Substitutions in an antibody Fv against a LytTR family regulator

A histidine in a loop of the target lay where the first and second heavy-chain loops of an antibody Fv came together. That target was a LytTR family transcriptional regulator from Bacteroidota. All the structures and binding outcomes here were computational estimates, and none was measured.

The target sequence: MPEKTITGSSLILLPGNSGIAVLDIGSIIRIQAISNYSKLFFTNGKKLVVAKVLKRFEEDLAANDFIRPHRTHLVNKKFILRYIDGEGGKIELHNGELIDVSKRRKPEFLHHWSTNAC

The starting Fv: VH: QVQLVQSGAEVKKPGASVKVSCKGSGYTFSRSAMHWVRQAPGQRLEWIGEIAPLFGRTKYNQKFKGRVTLTVDISASTAYMELSSLRSEDTAVYYCARLSRGILRDLDIWGQGTLVTVSS VL: DVVMTQSPLSLPVTPGEPASISCRSSQSLLTDDGKNYLNWYLQKPGQSPQLLIYGASNRASGVPDRFSGSGSGTDFTLKISRVEAEDVGVYYCMQSTHEPYTFGQGTKVEIK

Backbone model:
């Protein structure tokens, strides 16, 4: 029970260096799969590595407007600036980072992006 | 409704600077890039640059690099364009325009324009 | 910079008459996905530009059916099937495939 991620509309509980961290979901820019771990990237420049696979984050954050353009990337849609064309293409984030869109996931990503643009 | 409202007309002397504001309403200001475009009398529209609000990241048309600075105040839902070392050829109407969040890179909402007159 | 060239630069029309405006780019605007980042704007007298067509052929919200866009690569056309009095103004094409974004010279449509 303490290891299970609990999400509300704006908060998430994650294991941290000194116990359980309560974190603002809106401050998560993106999450990257690295081996058996996931690396979270925050607006303040901080990073957190947790022993939780990306698929689980995708499920837990499904209601929080995250999108999965690549098997190794889960991105907070809030921080996506534009799409850059290519084989799968890339997304440009507001901070200038470029995140790959896999060829396999491109059609669903573009559909999801087009449908929910505002 | 989505709206961009710009600051009023300015008269400046050569060598001065001008700062034009653009207040957005009716949408989530921080999620969309803001572009700036100018139109000198009898001339075509000219792209100045863009700013991505969440981190203040900018891209500039090289013709203006070194003289233009784009900034935002997210809490005020306001973008700013500052142009320095003004010359008479900088006399123009300056527009802010929102980048659509679609995939086709269109500027879908425009401000009313701000006339900047540079005269000696 | 990508040069955008419009033709004609002046287009006097009679109400109810069709109108056609050409826009040519010095480089292809076609992306790998088959999209063209070519947009059309109308600037009515005394107003700011307003979006008419995006992605070469998509009408913006609220734009009447009489406006249509077509073309790909370097050659694009805006057509007005039946010009109305409120359609007067200067029409601009804009490309956003390449930085810096660039505009055509404009085509002034007026009632003769």
């Amino acid at each position: 029970m303490p290891e299970k991620t609990i999400t509300g509309s704006s908060l998430i509980l994650l294991p941290g260096n000194s116990g359980i961290a309560v974190l603002d979901i809106g401050s998560i820019i993106r999450i990257q799969a690295i081996s058996n771990y996931s690396k979270l990237f925050f607006t303040n420049g901080k990073k957190l590595v947790v022993a939780k696979v990306l698929k689980r984050f995708e499920e837990d954050l499904a209601a929080n407007d995250f999108i999965r353009p690549h098997r190794t990337h889960l991105v907070n849609k809030k921080f996506i600036l534009r799409y850059i064309d290519g084989e799968g293409g890339k997304i440009e984030l507001h901070n200038g980072e470029l995140i790959d869109v896999s060829k396999r996931r491109k059609p669903e990503f573009l559909h999801h992006w087009s449908t929910n643009a505002c | 409704q989505v709206q961009l409202v710009q600051s009023g007309a300015e008269v400046k002397k050569p060598g001065a600077s001008v700062k034009v504001s653009c207040k957005g309403s009716g949408y989530t200001f921080s999620r969309s890039a803001m572009h700036w475009v100018r139109q000198a009398p009898g001339q075509r529209l000219e792209w100045i640059g863009e700013i991505a609000p969440l981190f203040g990241r900018t891209k500039y048309n090289q013709k203006f690099k070194g003289r233009v600075t784009l900034t935002v105040d997210i809490s005020a839902s306001t973008a700013y364009m500052e142009l320095s070392s003004l010359r008479s050829e900088d006399t123009a109407v300056y527009y802010c325009a929102r980048l659509s969040r679609g995939i086709l890179r269109d500027l879908d909402i425009w401000g009313q324009g701000t006339l900047v007159t540079v005269s000696s | 910079d990508v040069v955008m060239t419009q033709s004609p630069l002046s287009l006097p029309v009679t109400p109810g008459e069709p109108a056609s405006i050409s826009c040519r780019s010095s480089q292809s605007l076609l992306t790998d996905d088959g999209k063209n980042y070519l947009n059309w704007y109308l600037q009515k007298p005394g107003q700011s530009p307003q979006l008419l067509i995006y992605g070469a052929s998509n009408r913006a919200s609220g734009v009447p059916d009489r406006f249509s866009g077509s073309g790909s690569g370097t050659d694009f056309t805006l057509k007005i099937s039946r010009v109305e009095a409120e359609d007067v103004g200067v029409y601009y094409c804009m490309q956003s495939t390449h930085e810096p974004y660039t505009f055509g010279q404009g085509t002034k449509v007026e009632i003769k």

Numbering runs sequentially along each chain. Antibody residues are marked heavy or light, and all others belong to the target. Each trial was built on, and compared with, the best design so far, which we will call the template.

At the start, CDR-H2 rested on the histidine, His94, and on nearby Phe79 and Leu81. Heavy Glu50 formed a salt bridge with Arg82, while heavy Arg57 and heavy Lys59 paired with Glu92. CDR-H3 reached Trp113 on a helix, and CDR-L1 sat against Asp85.

The first trial put asparagine in place of heavy Phe55 and tyrosine in place of heavy Ile103. Predicted affinity decreased sharply, and the complex could not be modelled reliably. The phenylalanine had lain against Ile29, Thr43, Phe79, His94 and Asn95, and the isoleucine against Trp113. A small polar amide was probably a poor match for the partly greasy patch around Phe79, although either substitution could have been responsible.

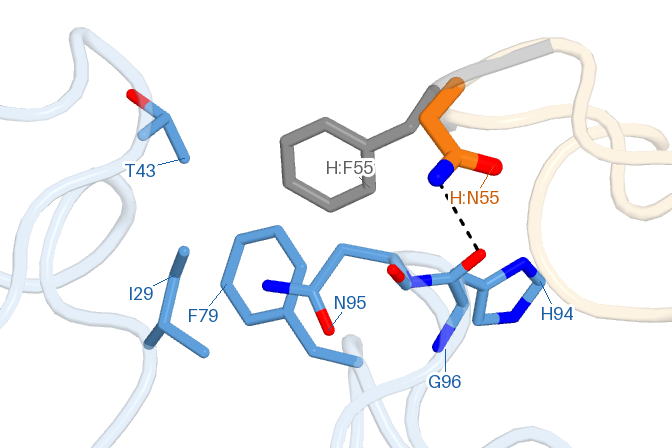
Asparagine in place of heavy Phe55, near Ile29, Phe79 and His94, with the old side chain gray, the new one orange and target residues blue. Throughout, dashed lines are the polar contacts of just the one model drawn; the discussion ignores those that don't recur across predictions.

The second trial used phenylalanine in place of heavy Arg31, glycine in place of heavy Ala52, lysine in place of heavy Arg57 and valine in place of heavy Arg101. This was predicted to be very damaging, and no trustworthy pose emerged. In the template, heavy Arg31 had leaned on Lys78, heavy Ala52 on Leu81 and His94, and heavy Arg101 had hydrogen-bonded to the backbone of Ile80. Lysine preserved the charge that had faced Glu92, but too much changed to single out a cause.

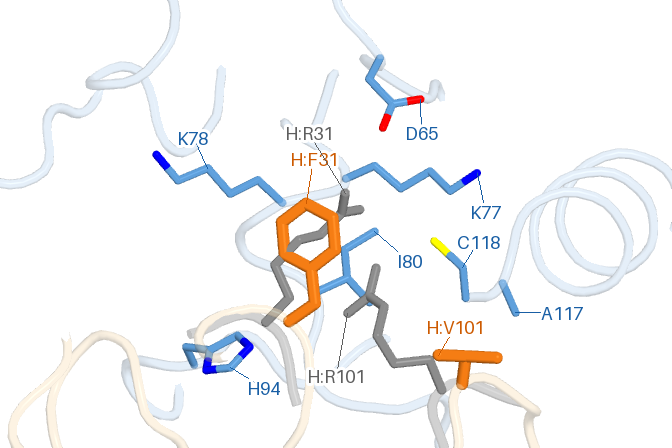
Phenylalanine in place of heavy Arg31 and valine in place of heavy Arg101, overlaid on the earlier pose near Lys78, Ile80 and His94.

The third trial brought leucine in place of heavy Phe55, histidine in place of heavy Arg57, glycine in place of light Asp32 and asparagine in place of light Lys35. The result was a better predicted binder and became the template. Leucine covered the same patch as phenylalanine, so an aromatic ring seemed unnecessary there. Histidine stayed against Asn95 and Gly96, giving up the salt bridge to Glu92 but removing a positive charge near Arg82.

In the light chain, glycine removed a negative charge beside Asp85, and asparagine gained a hydrogen bond to that aspartate where lysine had made no lasting contact. Relief of charge repulsion may have outweighed the losses, which included backbone hydrogen bonds from CDR-L1 to Asp85.

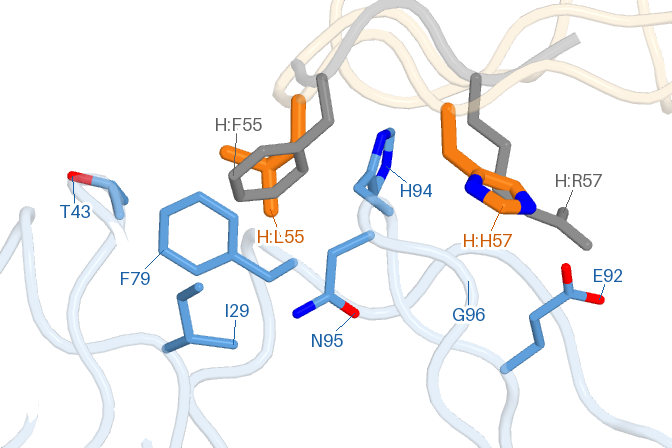
Leucine in place of heavy Phe55 and histidine in place of heavy Arg57, with Phe79, Glu92, His94 and Asn95.

Next came glutamine in place of heavy Arg31, methionine in place of heavy Ala33, and serine in place of both heavy Ala52 and light Gly32. These were expected to hurt badly, and the antibody's placement became uncertain. Both alanines had sat against Leu81, and the arginine had bonded to the backbone of Asn116. Perhaps the space around Leu81 could not accept larger or more polar side chains.

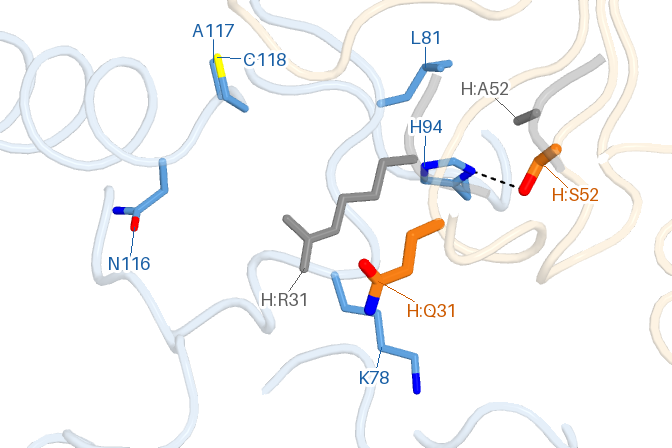
Glutamine in place of heavy Arg31 and serine in place of heavy Ala52, with Leu81, His94 and Asn116.

The fifth trial put leucine in place of heavy Pro53 and asparagine in place of heavy Ser100. Predicted affinity increased, and both were carried forward. Leucine only grazed His94, as proline had, and neither serine nor asparagine held a steady contact. Heavy Arg101 even lost hydrogen bonds to Ile80 and Trp113, so the contacts did not explain the gain.

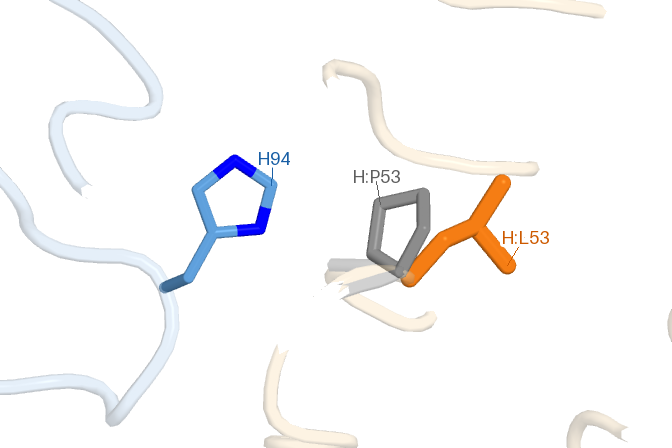
Leucine in place of heavy Pro53, beside His94.

The sixth trial combined glycine in place of heavy Ala52 with valine in place of heavy Gly102. It gave a far poorer predicted binder. Valine settled against Ala117, whereas its predecessor had only brushed Trp113. Meanwhile, the alanine's packing on His94 mostly vanished, and heavy Leu54 lost its backbone hydrogen bond to that histidine. Glycine lacks alanine's methyl group and is more flexible, so it may have loosened CDR-H2.

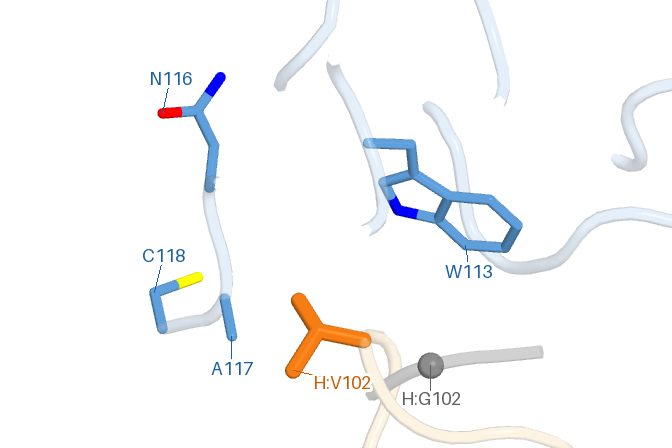
Valine in place of heavy Gly102, near Trp113 and Ala117.

In the seventh trial we had threonine in place of heavy Ser32, valine in place of heavy Gly56, leucine in place of heavy Arg105 and glycine in place of light Tyr101. The set was predicted to be damaging. Leucine gained packing on Arg82, and threonine stayed as marginal as serine. Faint contacts of heavy Gly56 with His94 and light Tyr101 with Arg82 disappeared. Such small differences explained little, though exchanging glycines might have disturbed loop shapes.

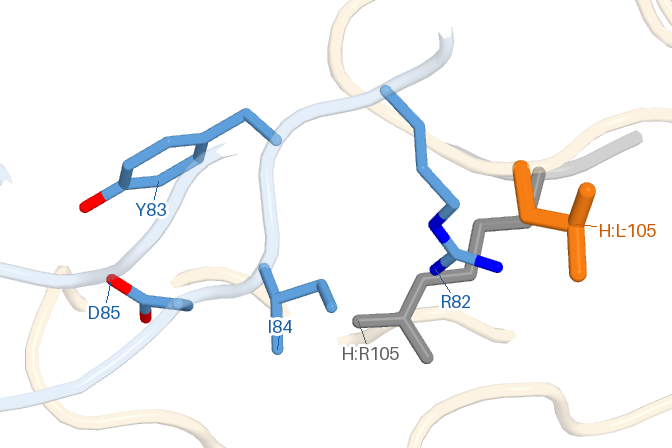
Leucine in place of heavy Arg105, with Arg82, Tyr83, Ile84 and Asp85.

The eighth trial introduced aspartate in place of heavy Glu50, phenylalanine in place of heavy Arg105, and tyrosine in place of both heavy Gly102 and light Gly32. These were predicted to be tolerated, with about no change, and the template stayed. The shorter acid lost the salt bridge to Arg82, and hydrogen bonds from light Asp33 to Tyr83 and light Tyr37 to Asp85 also went. In return, light Tyr32 lay against Gly86 and Glu87, light Tyr101 bonded to Arg82, and heavy Arg101 bonded to the backbone of Ile80 and Leu81. Gains and losses may have cancelled.

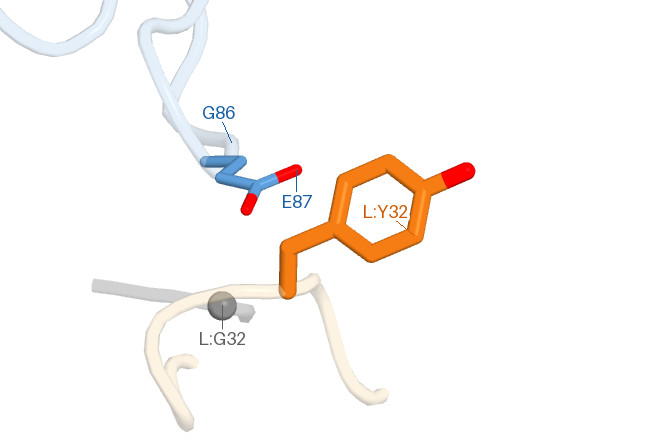
Tyrosine in place of light Gly32, beside Gly86 and Glu87.

The ninth trial paired glycine in place of heavy Ala52 with tyrosine in place of light His98. Predicted affinity fell steeply. Neither side chain at light position 98 engaged the target steadily, while packing on His94 again faded, and CDR-L1 lost the same bonds as in the previous trial. Every variant with this glycine had fared much worse, which implicated the missing methyl group, although it was never tested alone.

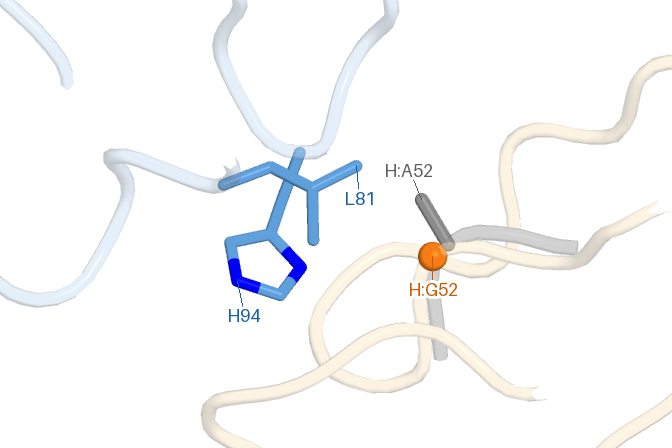
Glycine in place of heavy Ala52, with Leu81 and His94.

Then came threonine in place of heavy Leu104 and lysine in place of light Thr31. The pair was expected to hurt. Heavy position 104 had no stable contact before or after. Lysine still touched Asp85 but lacked threonine's hydrogen bond and formed no salt bridge. Light Asn35 also lost its bond to Asp85, and light Asp33 let go of Tyr83 and Lys106. An opposite charge apparently could not replace a network of short, well-placed polar groups.

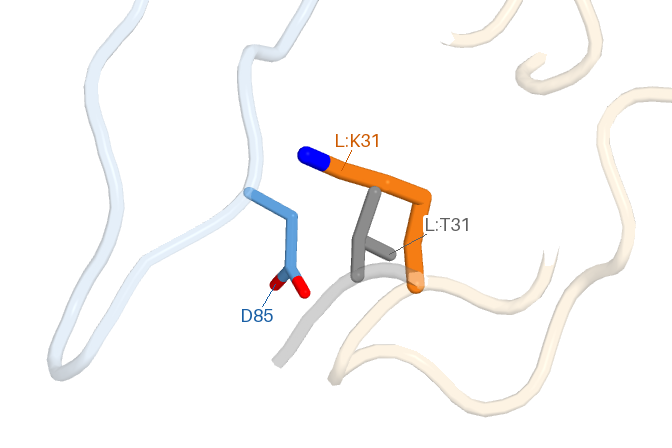
Lysine in place of light Thr31, beside Asp85.

The eleventh trial put valine in place of heavy Gly102 and tyrosine in place of light Ala60. This was predicted to be advantageous, and it became the template. Valine merely skimmed Ala117, and light position 60 still made no steady contact. However, heavy Leu99 now met Arg82, and heavy Arg101 gained hydrogen bonds to the backbone of Ile80 and Leu81. The branched valine may have steadied CDR-H3, though the tyrosine could have contributed. The result also suggested that valine had not been the main problem in the sixth trial.

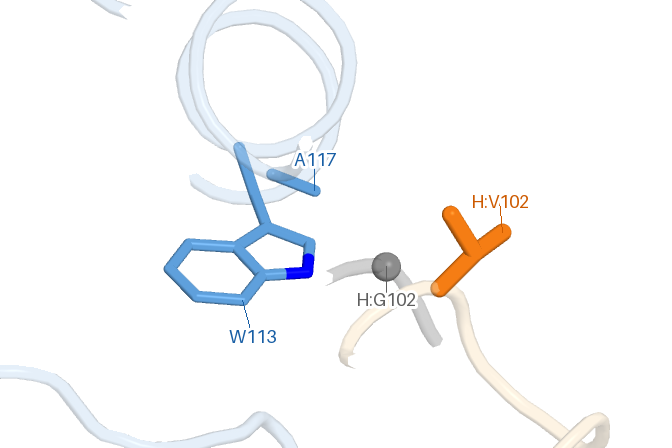
Valine in place of heavy Gly102, with Trp113 and Ala117.

The twelfth trial used valine in place of heavy Arg101 and aspartate in place of light Gly32. Predicted affinity decreased. Arginine, long and rich in hydrogen-bond donors, had reached the backbone of Ile80, Leu81 and Ala117. Valine stayed on Trp113 and bonded to it through its own backbone, but lost those other links. The aspartate rested on Gly86 and returned an acid to the loop facing Asp85, which may have added to the cost.

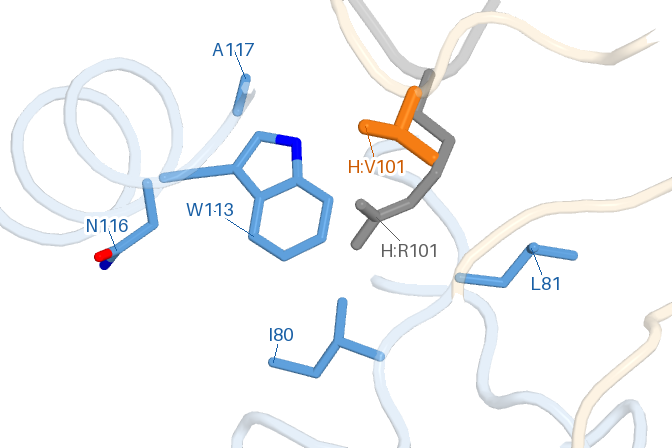
Valine in place of heavy Arg101, with Ile80, Leu81, Trp113 and Ala117.

The thirteenth trial repeated valine in place of heavy Arg101, now with lysine in place of light Asp33. This too was a poorer predicted binder. Valine made only glancing contacts with Leu81, Trp113 and Ala117. The charge reversal removed the salt bridge to Lys106 and a hydrogen bond to the Gly86 backbone, and light Tyr37 came away from Asp85. Despite its like charge near Asp85, light Asp33 seemed useful, though its share could not be separated.

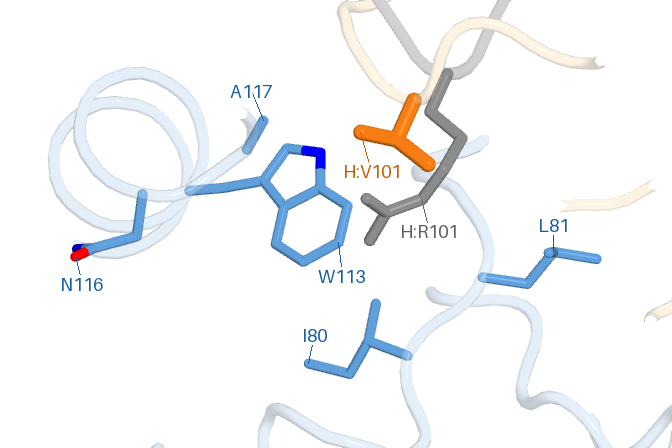
Valine in place of heavy Arg101, near Leu81, Trp113, Asn116 and Ala117.

The fourteenth trial put serine in place of heavy Ala52 and tyrosine in place of heavy Lys59. Together they were expected to hurt. Serine kept the contact with His94, while tyrosine traded the salt bridge with Glu92 for a hydrogen bond and packing. The lost charge pair, a hydroxyl in a snug spot, or both could have accounted for the decline.

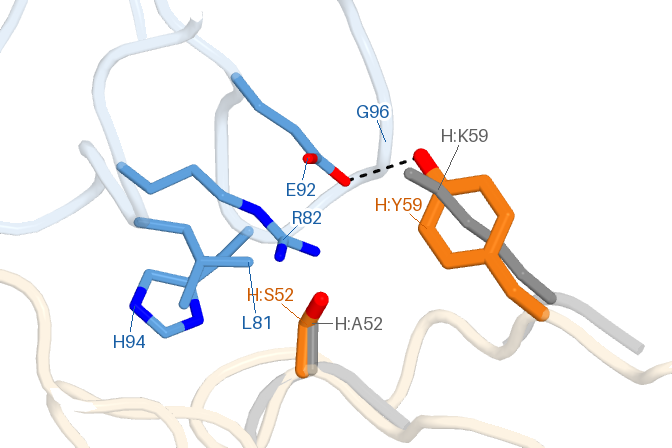
Tyrosine in place of heavy Lys59 and serine in place of heavy Ala52, with Arg82, Glu92 and His94.

The best design overall came from the eleventh trial. It was a far better predicted binder than the start, with a confidently modelled interface. It carried heavy Leu53, Leu55, His57, Asn100 and Val102, together with light Gly32, Asn35 and Tyr60.

Its sequence: VH: QVQLVQSGAEVKKPGASVKVSCKGSGYTFSRSAMHWVRQAPGQRLEWIGEIALLLGHTKYNQKFKGRVTLTVDISASTAYMELSSLRSEDTAVYYCARLNRVILRDLDIWGQGTLVTVSS VL: DVVMTQSPLSLPVTPGEPASISCRSSQSLLTGDGNNYLNWYLQKPGQSPQLLIYGASNRYSGVPDRFSGSGSGTDFTLKISRVEAEDVGVYYCMQSTHEPYTFGQGTKVEIK

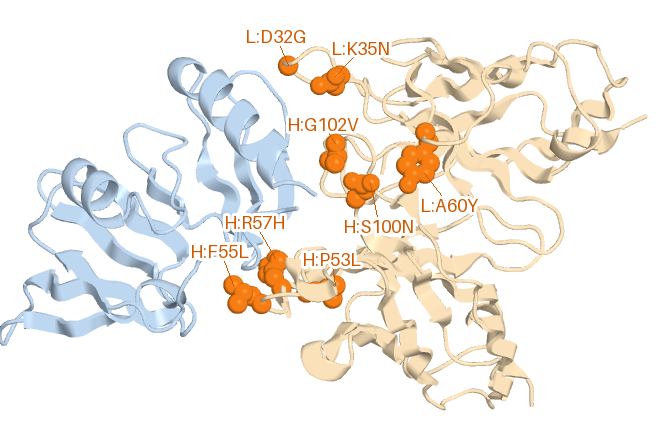
The whole final complex, with the target pale blue, the antibody pale orange and side chains that differ from the start as orange spheres.

So what did this target want? Around Phe79 and His94, the predictions favored hydrophobic side chains at heavy positions 54 and 55, alanine at heavy 52, and histidine at heavy 57 against Asn95. They favored arginine at heavy 101, lying on Trp113 and donating hydrogen bonds to the target backbone. Heavy Lys59 paired with Glu92 and heavy Glu50 with Arg82, although the latter bridge appeared replaceable. Around Asp85, they favored the neutral donors light Thr31, light Asn35 and light Tyr37, with light Asp33 reaching Lys106.

Because substitutions always came in groups, the cautions were inferences. The predictions disfavored designs with glycine or serine at heavy 52, asparagine at heavy 55, tyrosine at heavy 59, valine at heavy 101, aspartate at light 32, or lysine at light 31 or 33.